# Reading a nanobody interface through its mutants

The target is an ANR family transcriptional regulator from Haemophilus, possibly a single domain of it, and the binder is a nanobody. Every structure and outcome here comes from computation rather than measurement.

Target sequence: MRPTYKTYAESAVKAEKKGHYLEAAKNWADAKRHTAVQKNIEYCQHRIDFCERHHFRLKSMGEINEKTPASRNV

Starting nanobody: EVQLVESGGGLVQPGGSLTLSCAASGFTPRNYVDAWYRQAPGKKRELVAGIGYSGYLHYMDSVKGRFTISRDNAKNSVYLQMNSLRAEDTAVYYCARLTTSSYTGEEITHWGQGTLVTVSS

Structure prediction before any mutation:
């Protein structure tokens, strides 16, 4: 079974429900690339916008995470 | 392996303009969530502008209308055009690229070293 529009959209919905907006936006972006149906493309775009607005709003509250292996504050 | 390198900082008078550049290397070629942060002495690092997977644009209120974030995927670069600069824009500016872990989905932030912008008469 290959990854499909539905698979990515379901993963995106799960991530949204958990408040994981970066993960959700990534999955909606992947879903968008796996459909040629214009209504699905537009829906995905609206969800990407929603998720990224919330992601950036959380980041703008001044929270900086320093725990990742690739991150080091100078 | 992965690297972000900022450039374009410097000394500028109020009302002036600067363009910051962020060259990314070592990343898998695709769109990322990219952002510019800044940190003034004695202050928390704050999000200035962001660009999303599909091009969604975010700006903090105090820079909206004056700053523009953009991305050139062919050059693997992210830019911040800063116009109508004010003294309060003085800070070290950091480029950030956000990815997710391939196994957990956990957010990972990659930072550059920063470039200093000073706005002074």
């Amino acid at each position: 079974m290959r990854p499909t529009y539905k698979t990515y959209a379901e993963s995106a919905v799960k991530a949204e429900k958990k408040g994981h907006y970066l993960e959700a936006a990534k999955n909606w972006a992947d879903a968008k690339r796996h459909t040629a149906v214009q209504k699905n493309i537009e829906y995905c775009q609206h969800r990407i916008d929603f998720c990224e607005r919330h992601h950036f709003r959380l980041k703008s509250m001044g929270e900086i995470n320093e725990k990742t292996p690739a991150s080091r504050n100078v | 392996e992965v690297q972000l390198v900022e450039s374009g900082g410097g000394l500028v008078q109020p009302g002036g303009s600067l363009t910051l550049s962020c060259a990314a290397s070592g990343f898998t070629p695709r769109n990322y969530v990219d952002a510019w942060y800044r940190q003034a002495p004695g202050k928390k690092r704050e999000l200035v502008a962001g660009i999303g997977y599909s091009g969604y644009l975010h700006y903090m209120d105090s820079v909206k209308g004056r700053f523009t974030i953009s991305r050139d995927n062919a050059k693997n670069s992210v830019y911040l055009q800063m116009n109508s600069l004010r003294a309060e824009d003085t800070a070290v500016y950091y480029c950030a690229r956000l990815t997710t872990s391939s196994y957990t989905g956990e957010e990972i932030t990659h930072w550059g070293q920063g470039t200093l912008v000073t706005v002074s008469s």

Residues are numbered sequentially along each chain, not by an antibody scheme.

The starting design sits against a largely helical surface. From CDR1, Val33 rests on target Leu22 and Phe56, while Arg30 lies near target Lys26, another positive charge. CDR2 places Tyr53 across target Leu22, Ala25, Lys26 and Glu52, and Tyr56 along target Asp49, Glu52, Arg53 and Phe56. From CDR3, Leu98, Thr100 and Glu107 gather around target Leu22, and Glu107 forms a salt bridge with target Lys59. The framework also takes part, with Leu47 against target Phe56, Lys59 and Ser60.

## 1. Thr99→Val/Glu107→Asp

The Thr99→Val/Glu107→Asp mutant is predicted to associate with the target less readily than the starting design. Beforehand, binder Thr99 only grazes target Leu22, while Glu107 leans on that leucine and pairs with target Lys59. The mutant cannot be placed reliably, so its contacts are unknown.

Aspartate keeps the negative charge but is one carbon shorter, and may struggle to reach the lysine. Valine also removes a hydroxyl from the loop, so neither mutation can be blamed alone. The start remains the working design.

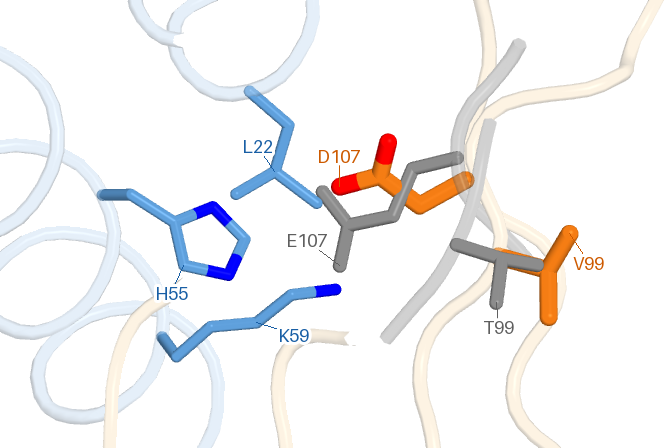
Thr99→Val/Glu107→Asp, with old side chains in gray, new ones in orange, and target Leu22, His55 and Lys59 in blue. Here and below, any dashes link polar atoms that lie close in one sampled model; some don't hold up in repeat predictions, and the text doesn't count them.

## 2. Tyr56→Leu

The Tyr56→Leu mutant shows essentially unchanged predicted binding. Leucine keeps the tyrosine's contacts with target Glu52 and Arg53 but gives up Asp49 and Phe56. The nanobody also shifts, taking its Leu47 away from target Lys59 and Ser60.

A smaller hydrophobic side chain appears to be enough here, though it offers no advantage. Tyr56 stays.

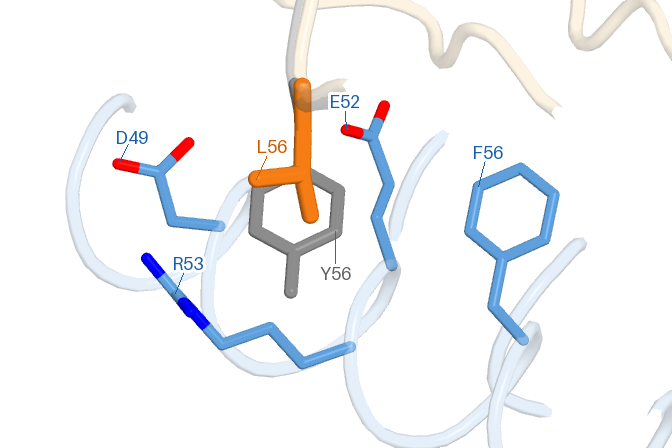
Tyr56→Leu beside target Asp49, Glu52, Arg53 and Phe56.

## 3. Leu98→Met

When Leu98→Met is modeled, the complex is greatly stabilized. Both side chains lie against target Leu22 and His55, so the partners alone do not explain the gain. The only new contact brings binder Arg30 near target Arg33, a pairing of like charges that is unlikely to help.

Methionine is longer, unbranched and more flexible than leucine, and may fit the same surface more comfortably. Met98 joins the working design.

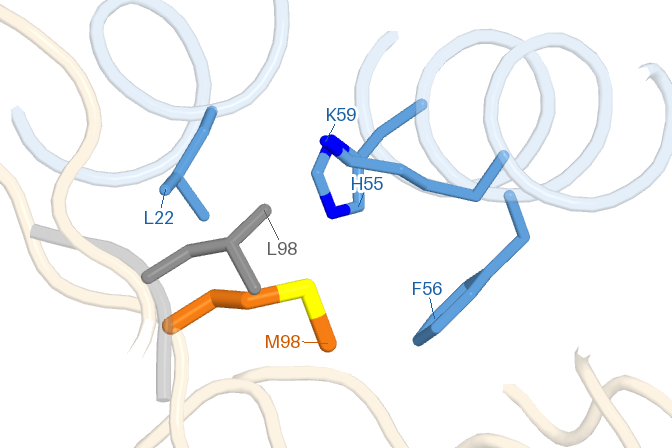
Leu98→Met with target Leu22, His55, Phe56 and Lys59.

## 4. Gly52→Trp

Were the binder to take on Gly52→Trp, the expected result would be weaker binding. This CDR2 glycine hardly meets target Glu52 and Phe56. Tryptophan spreads over target Leu22, Ala25, Cys51, Glu52, His55 and Phe56, and hydrogen-bonds to Glu52.

Meanwhile, binder Tyr53 loses target Ala25, and binder Arg30 moves away from target Lys26 and Arg33. The large ring may be wedging into a space that fits better without it: touching more of the target need not mean fitting it better. Gly52 is retained.

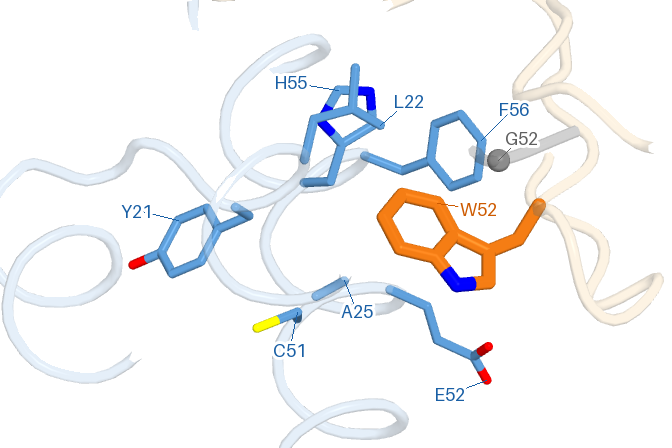
Gly52→Trp among target Leu22, Ala25, Cys51, Glu52, His55 and Phe56.

## 5. Thr104→Asp

Thr104→Asp: no real change in predicted binding. Neither residue makes a lasting contact with the target from this CDR3 position, so the added charge has no steady partner.

Binder Arg30 no longer sits near target Lys26 and Arg33, but separating those positive charges brings no evident benefit. The mutation is not carried forward.

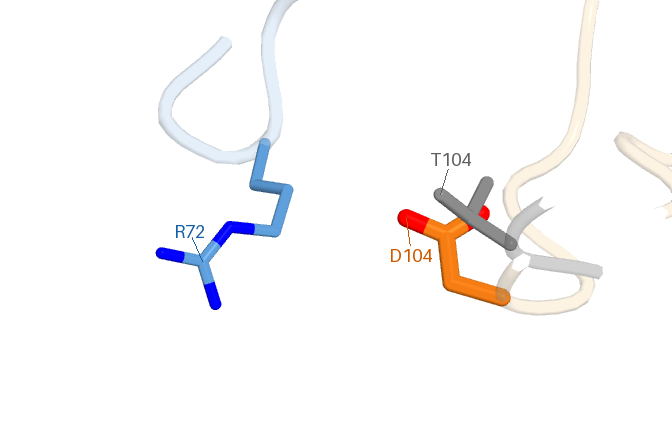
Thr104→Asp shown with target Arg72.

## 6. Thr100→Ile/Gly105→Ala

With Thr100→Ile/Gly105→Ala, the nanobody is predicted to associate more readily than the working design. Binder Thr100 now touches target Leu22 and Glu23; isoleucine keeps both and also reaches Lys26. Binder position 105 only brushes target Glu23, as either glycine or alanine.

Isoleucine plausibly suits the leucine and the hydrocarbon stems of the charged residues, while alanine could stiffen the loop. The contacts point toward position 100, but the two effects are not separated. Both mutations enter the working design.

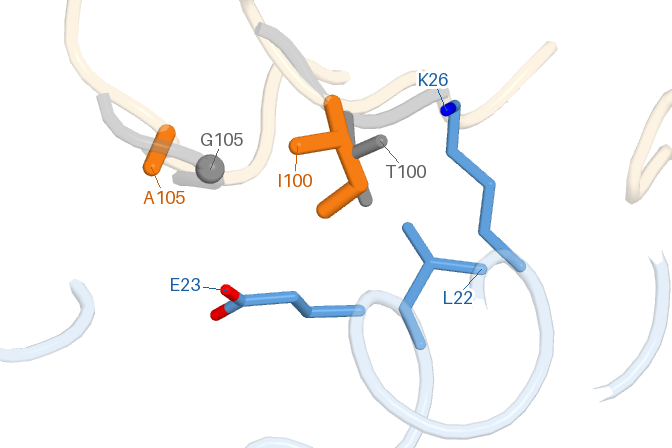
Thr100→Ile/Gly105→Ala with target Leu22, Glu23 and Lys26.

## 7. Tyr56→Asp

The Tyr56→Asp mutant shows poorer computed binding. The ring's packing against target Glu52, Arg53 and Phe56 disappears, and a negative charge lands near target Asp49 and Glu52. Binder His58 picks up target Arg53, without making good the loss.

Since leucine is tolerated here in an earlier background, the likely problem is charge repulsion together with lost hydrophobic surface. The working design keeps Tyr56.

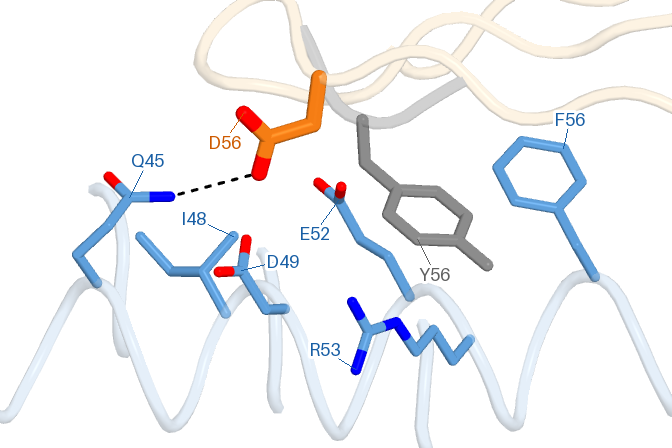
Tyr56→Asp near target Asp49, Glu52, Arg53 and Phe56.

## 8. Ile100→Val/Glu107→Tyr

When Ile100→Val/Glu107→Tyr is modeled, the complex is severely destabilized. No trustworthy arrangement of the two proteins emerges, leaving only the old contacts to reason from.

Valine shortens a side chain that spans target Leu22, Glu23 and Lys26. Tyrosine puts a bulky neutral ring in place of the charge paired with target Lys59. Either could contribute, and neither is kept.

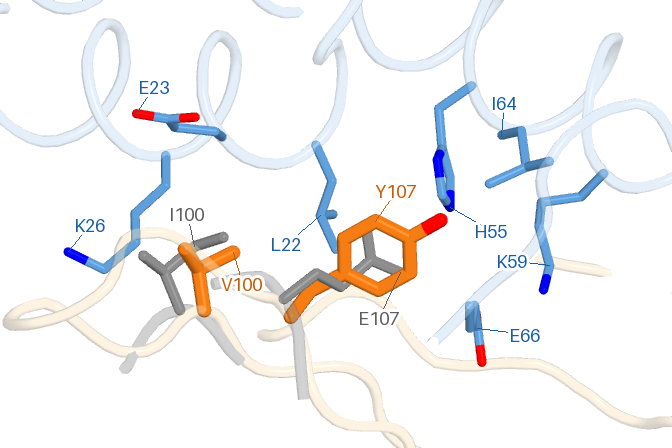
Ile100→Val/Glu107→Tyr with target Leu22, Glu23, Lys26, His55 and Lys59.

## 9. Asp34→Phe/Glu107→Leu

Adopting Asp34→Phe/Glu107→Leu would bring a large loss of predicted binding. Binder position 34 scarcely reaches target Phe56 before or after. Binder Leu107 still meets target Leu22 and adds His55 and Ile64, and binder Glu106 gains target Lys67, but the salt bridge to target Lys59 is gone.

Extra packing may be a poor substitute for that charge pair, although Phe34 could also disturb the nanobody itself. Both mutations are dropped.

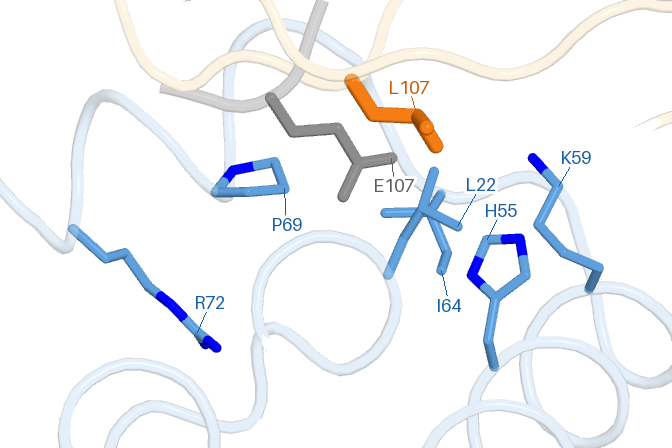
Glu107→Leu with target Leu22, His55, Lys59 and Ile64.

## 10. Tyr56→Trp

Tyr56→Trp: a much worse binder in the prediction. Tryptophan lies against target Glu52, Arg53 and Phe56, just as tyrosine does, so the contacts leave the loss unexplained.

With the smaller leucine tolerated, one reading is that this site accepts hydrophobic side chains but has difficulty accommodating a fused double ring. Tyr56 remains.

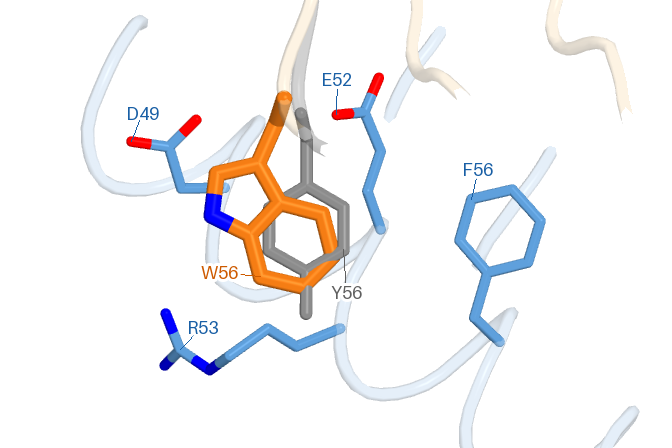
Tyr56→Trp alongside target Asp49, Glu52, Arg53 and Phe56.

## 11. Tyr53→Arg

The Tyr53→Arg mutant is expected to associate about as readily as the working design. Arginine gives up the ring's packing on target Leu22, Ala25, Lys26 and Glu52, but the backbone hydrogen bond to Glu52 survives. Next door, binder Ser54 switches its hydrogen bond from target Gln45 to Glu52.

The backbone may matter more than the side chain here, or the serine's new bond may compensate. The tyrosine is retained.

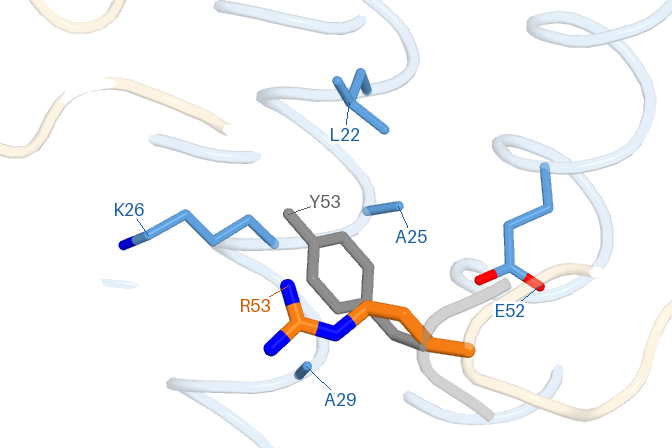
Tyr53→Arg with target Leu22, Ala25, Lys26, Ala29 and Glu52.

## 12. Glu107→Pro

The Glu107→Pro mutant shows far poorer predicted binding. Proline loses the salt bridge to target Lys59 and keeps only a glancing contact with target Leu22.

This single mutation shows that position 107 matters by itself. It does not settle why, because proline removes charge, reduces packing and constrains the backbone all at once. Glu107 stays.

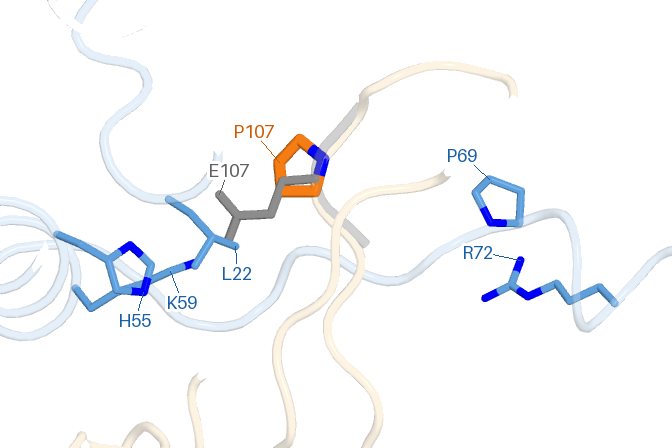
Glu107→Pro beside target Leu22, His55 and Lys59.

## 13. Glu107→His

Modeling Glu107→His leaves the complex strongly destabilized. Histidine still rests on target Leu22 and lacks proline's backbone restriction, but it offers target Lys59 no negative charge.

With that packing preserved, this is the clearest sign that the salt bridge is the glutamate's main contribution. The working design is unchanged.

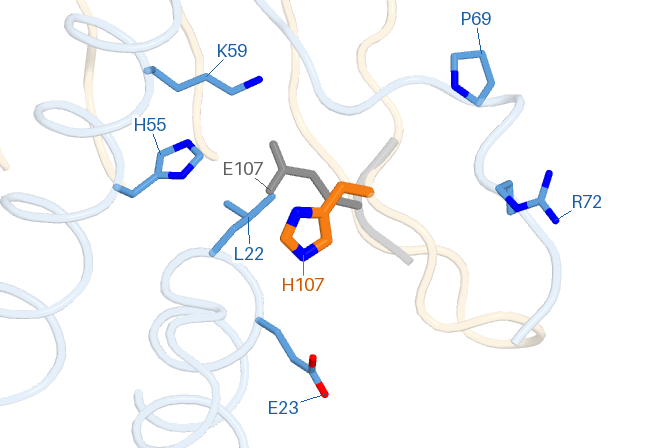
Glu107→His with target Leu22, Glu23, His55 and Lys59.

## 14. Tyr53→Leu/Thr109→Val

Were the binder to carry Tyr53→Leu/Thr109→Val, predicted binding would stay about the same. Binder Leu53 keeps target Ala25 and Lys26 and the backbone hydrogen bond to Glu52, while shedding the packing on Leu22 and Glu52. Binder position 109 trades a faint contact with target Pro69 for an equally faint one with Lys59.

Unless the two effects cancel, position 53 again looks forgiving while its backbone bond holds. Neither mutation is adopted.

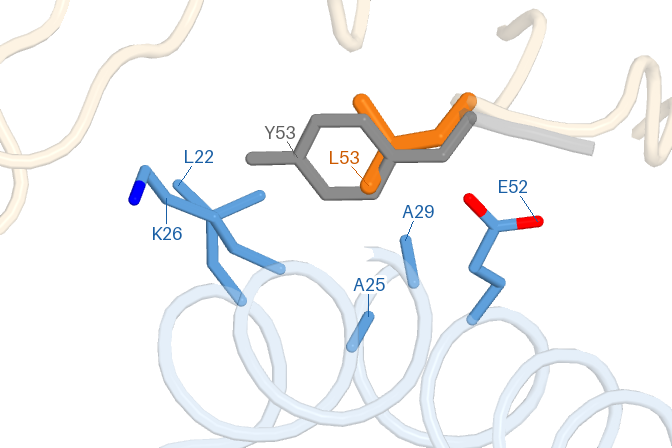
Tyr53→Leu near target Leu22, Ala25, Lys26, Ala29 and Glu52.

## 15. Asn31→Phe

Asn31→Phe: a far better binder by prediction. The CDR1 asparagine has no stable contact with the target, whereas phenylalanine lies across target Leu22, Ala25, Lys26 and Ala29. These residues share one face of a helix, where the small alanines plausibly leave a shallow hydrophobic bed for a ring.

The neighbors rearrange. Binder Tyr53 yields target Leu22, Ala25 and Lys26 to the newcomer, binder Ser54 gains side-chain and backbone hydrogen bonds to target Glu52, and binder Arg30 settles against target Arg33. The gain may reflect both the ring and these adjustments. Phe31 joins the working design.

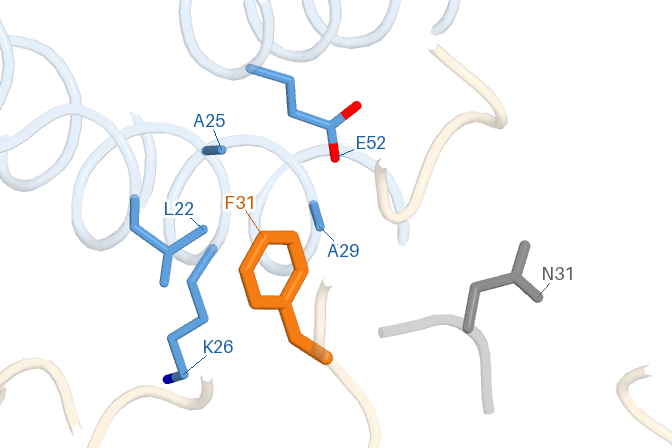
Asn31→Phe, with the old binder laid onto the new pose, beside target Leu22, Ala25, Lys26, Ala29 and Glu52.

## 16. Tyr53→Phe

The Tyr53→Phe mutant is predicted to associate about as readily as the working design. Both rings touch target Ala29, and both residues keep the backbone hydrogen bond to target Glu52. The tyrosine's hydroxyl seems dispensable, but removing it gains nothing, so Tyr53 stays.

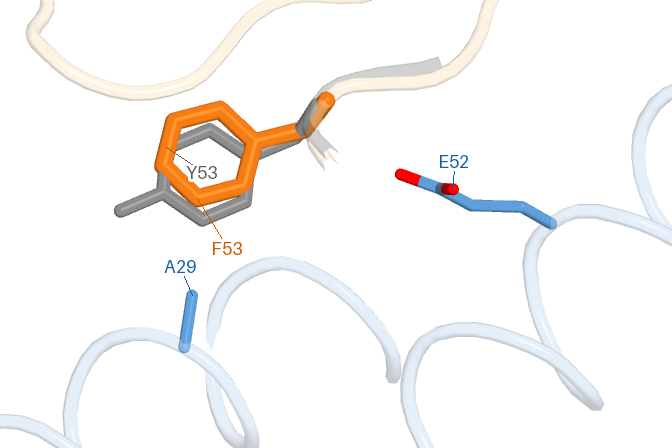
Tyr53→Phe with target Ala29 and Glu52.

## The resulting design

The best design in the series carries Asn31→Phe/Leu98→Met/Thr100→Ile/Gly105→Ala. Its interface is modeled with confidence, and its predicted binding is far better than that of the start.

Final nanobody: EVQLVESGGGLVQPGGSLTLSCAASGFTPRFYVDAWYRQAPGKKRELVAGIGYSGYLHYMDSVKGRFTISRDNAKNSVYLQMNSLRAEDTAVYYCARMTISSYTAEEITHWGQGTLVTVSS

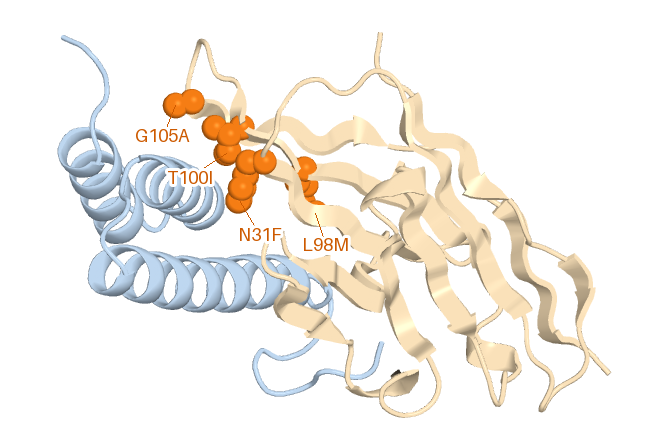
The whole final complex, with the target in pale blue, the binder in pale orange, and side chains that differ from the start as orange spheres.

## What this target wants from a binder

The predictions favor hydrophobic coverage of the helix bearing target Leu22, Ala25, Lys26 and Ala29. Binder Phe31 supplies a ring, Val33 bridges target Leu22 and Phe56, and Ile100, favored together with Ala105, covers the edge toward target Glu23. Methionine is strongly preferred to leucine at binder position 98, although it is not among the main contacts of the final pose.

Polar contacts frame this packing. Binder Glu107 pairs with target Lys59, and every mutant that replaces it fares worse. Target Glu52 takes hydrogen bonds from binder Ser54 and from the backbone of position 53, where several side chains are tolerated. In the final pose, Ser54 also bonds to target Asp49.

At binder position 56, the predictions favor an uncharged side chain such as tyrosine or leucine. They argue against a negative charge there, beside target Asp49 and Glu52, against tryptophan at binder position 52 or 56, and against giving up the salt bridge to target Lys59.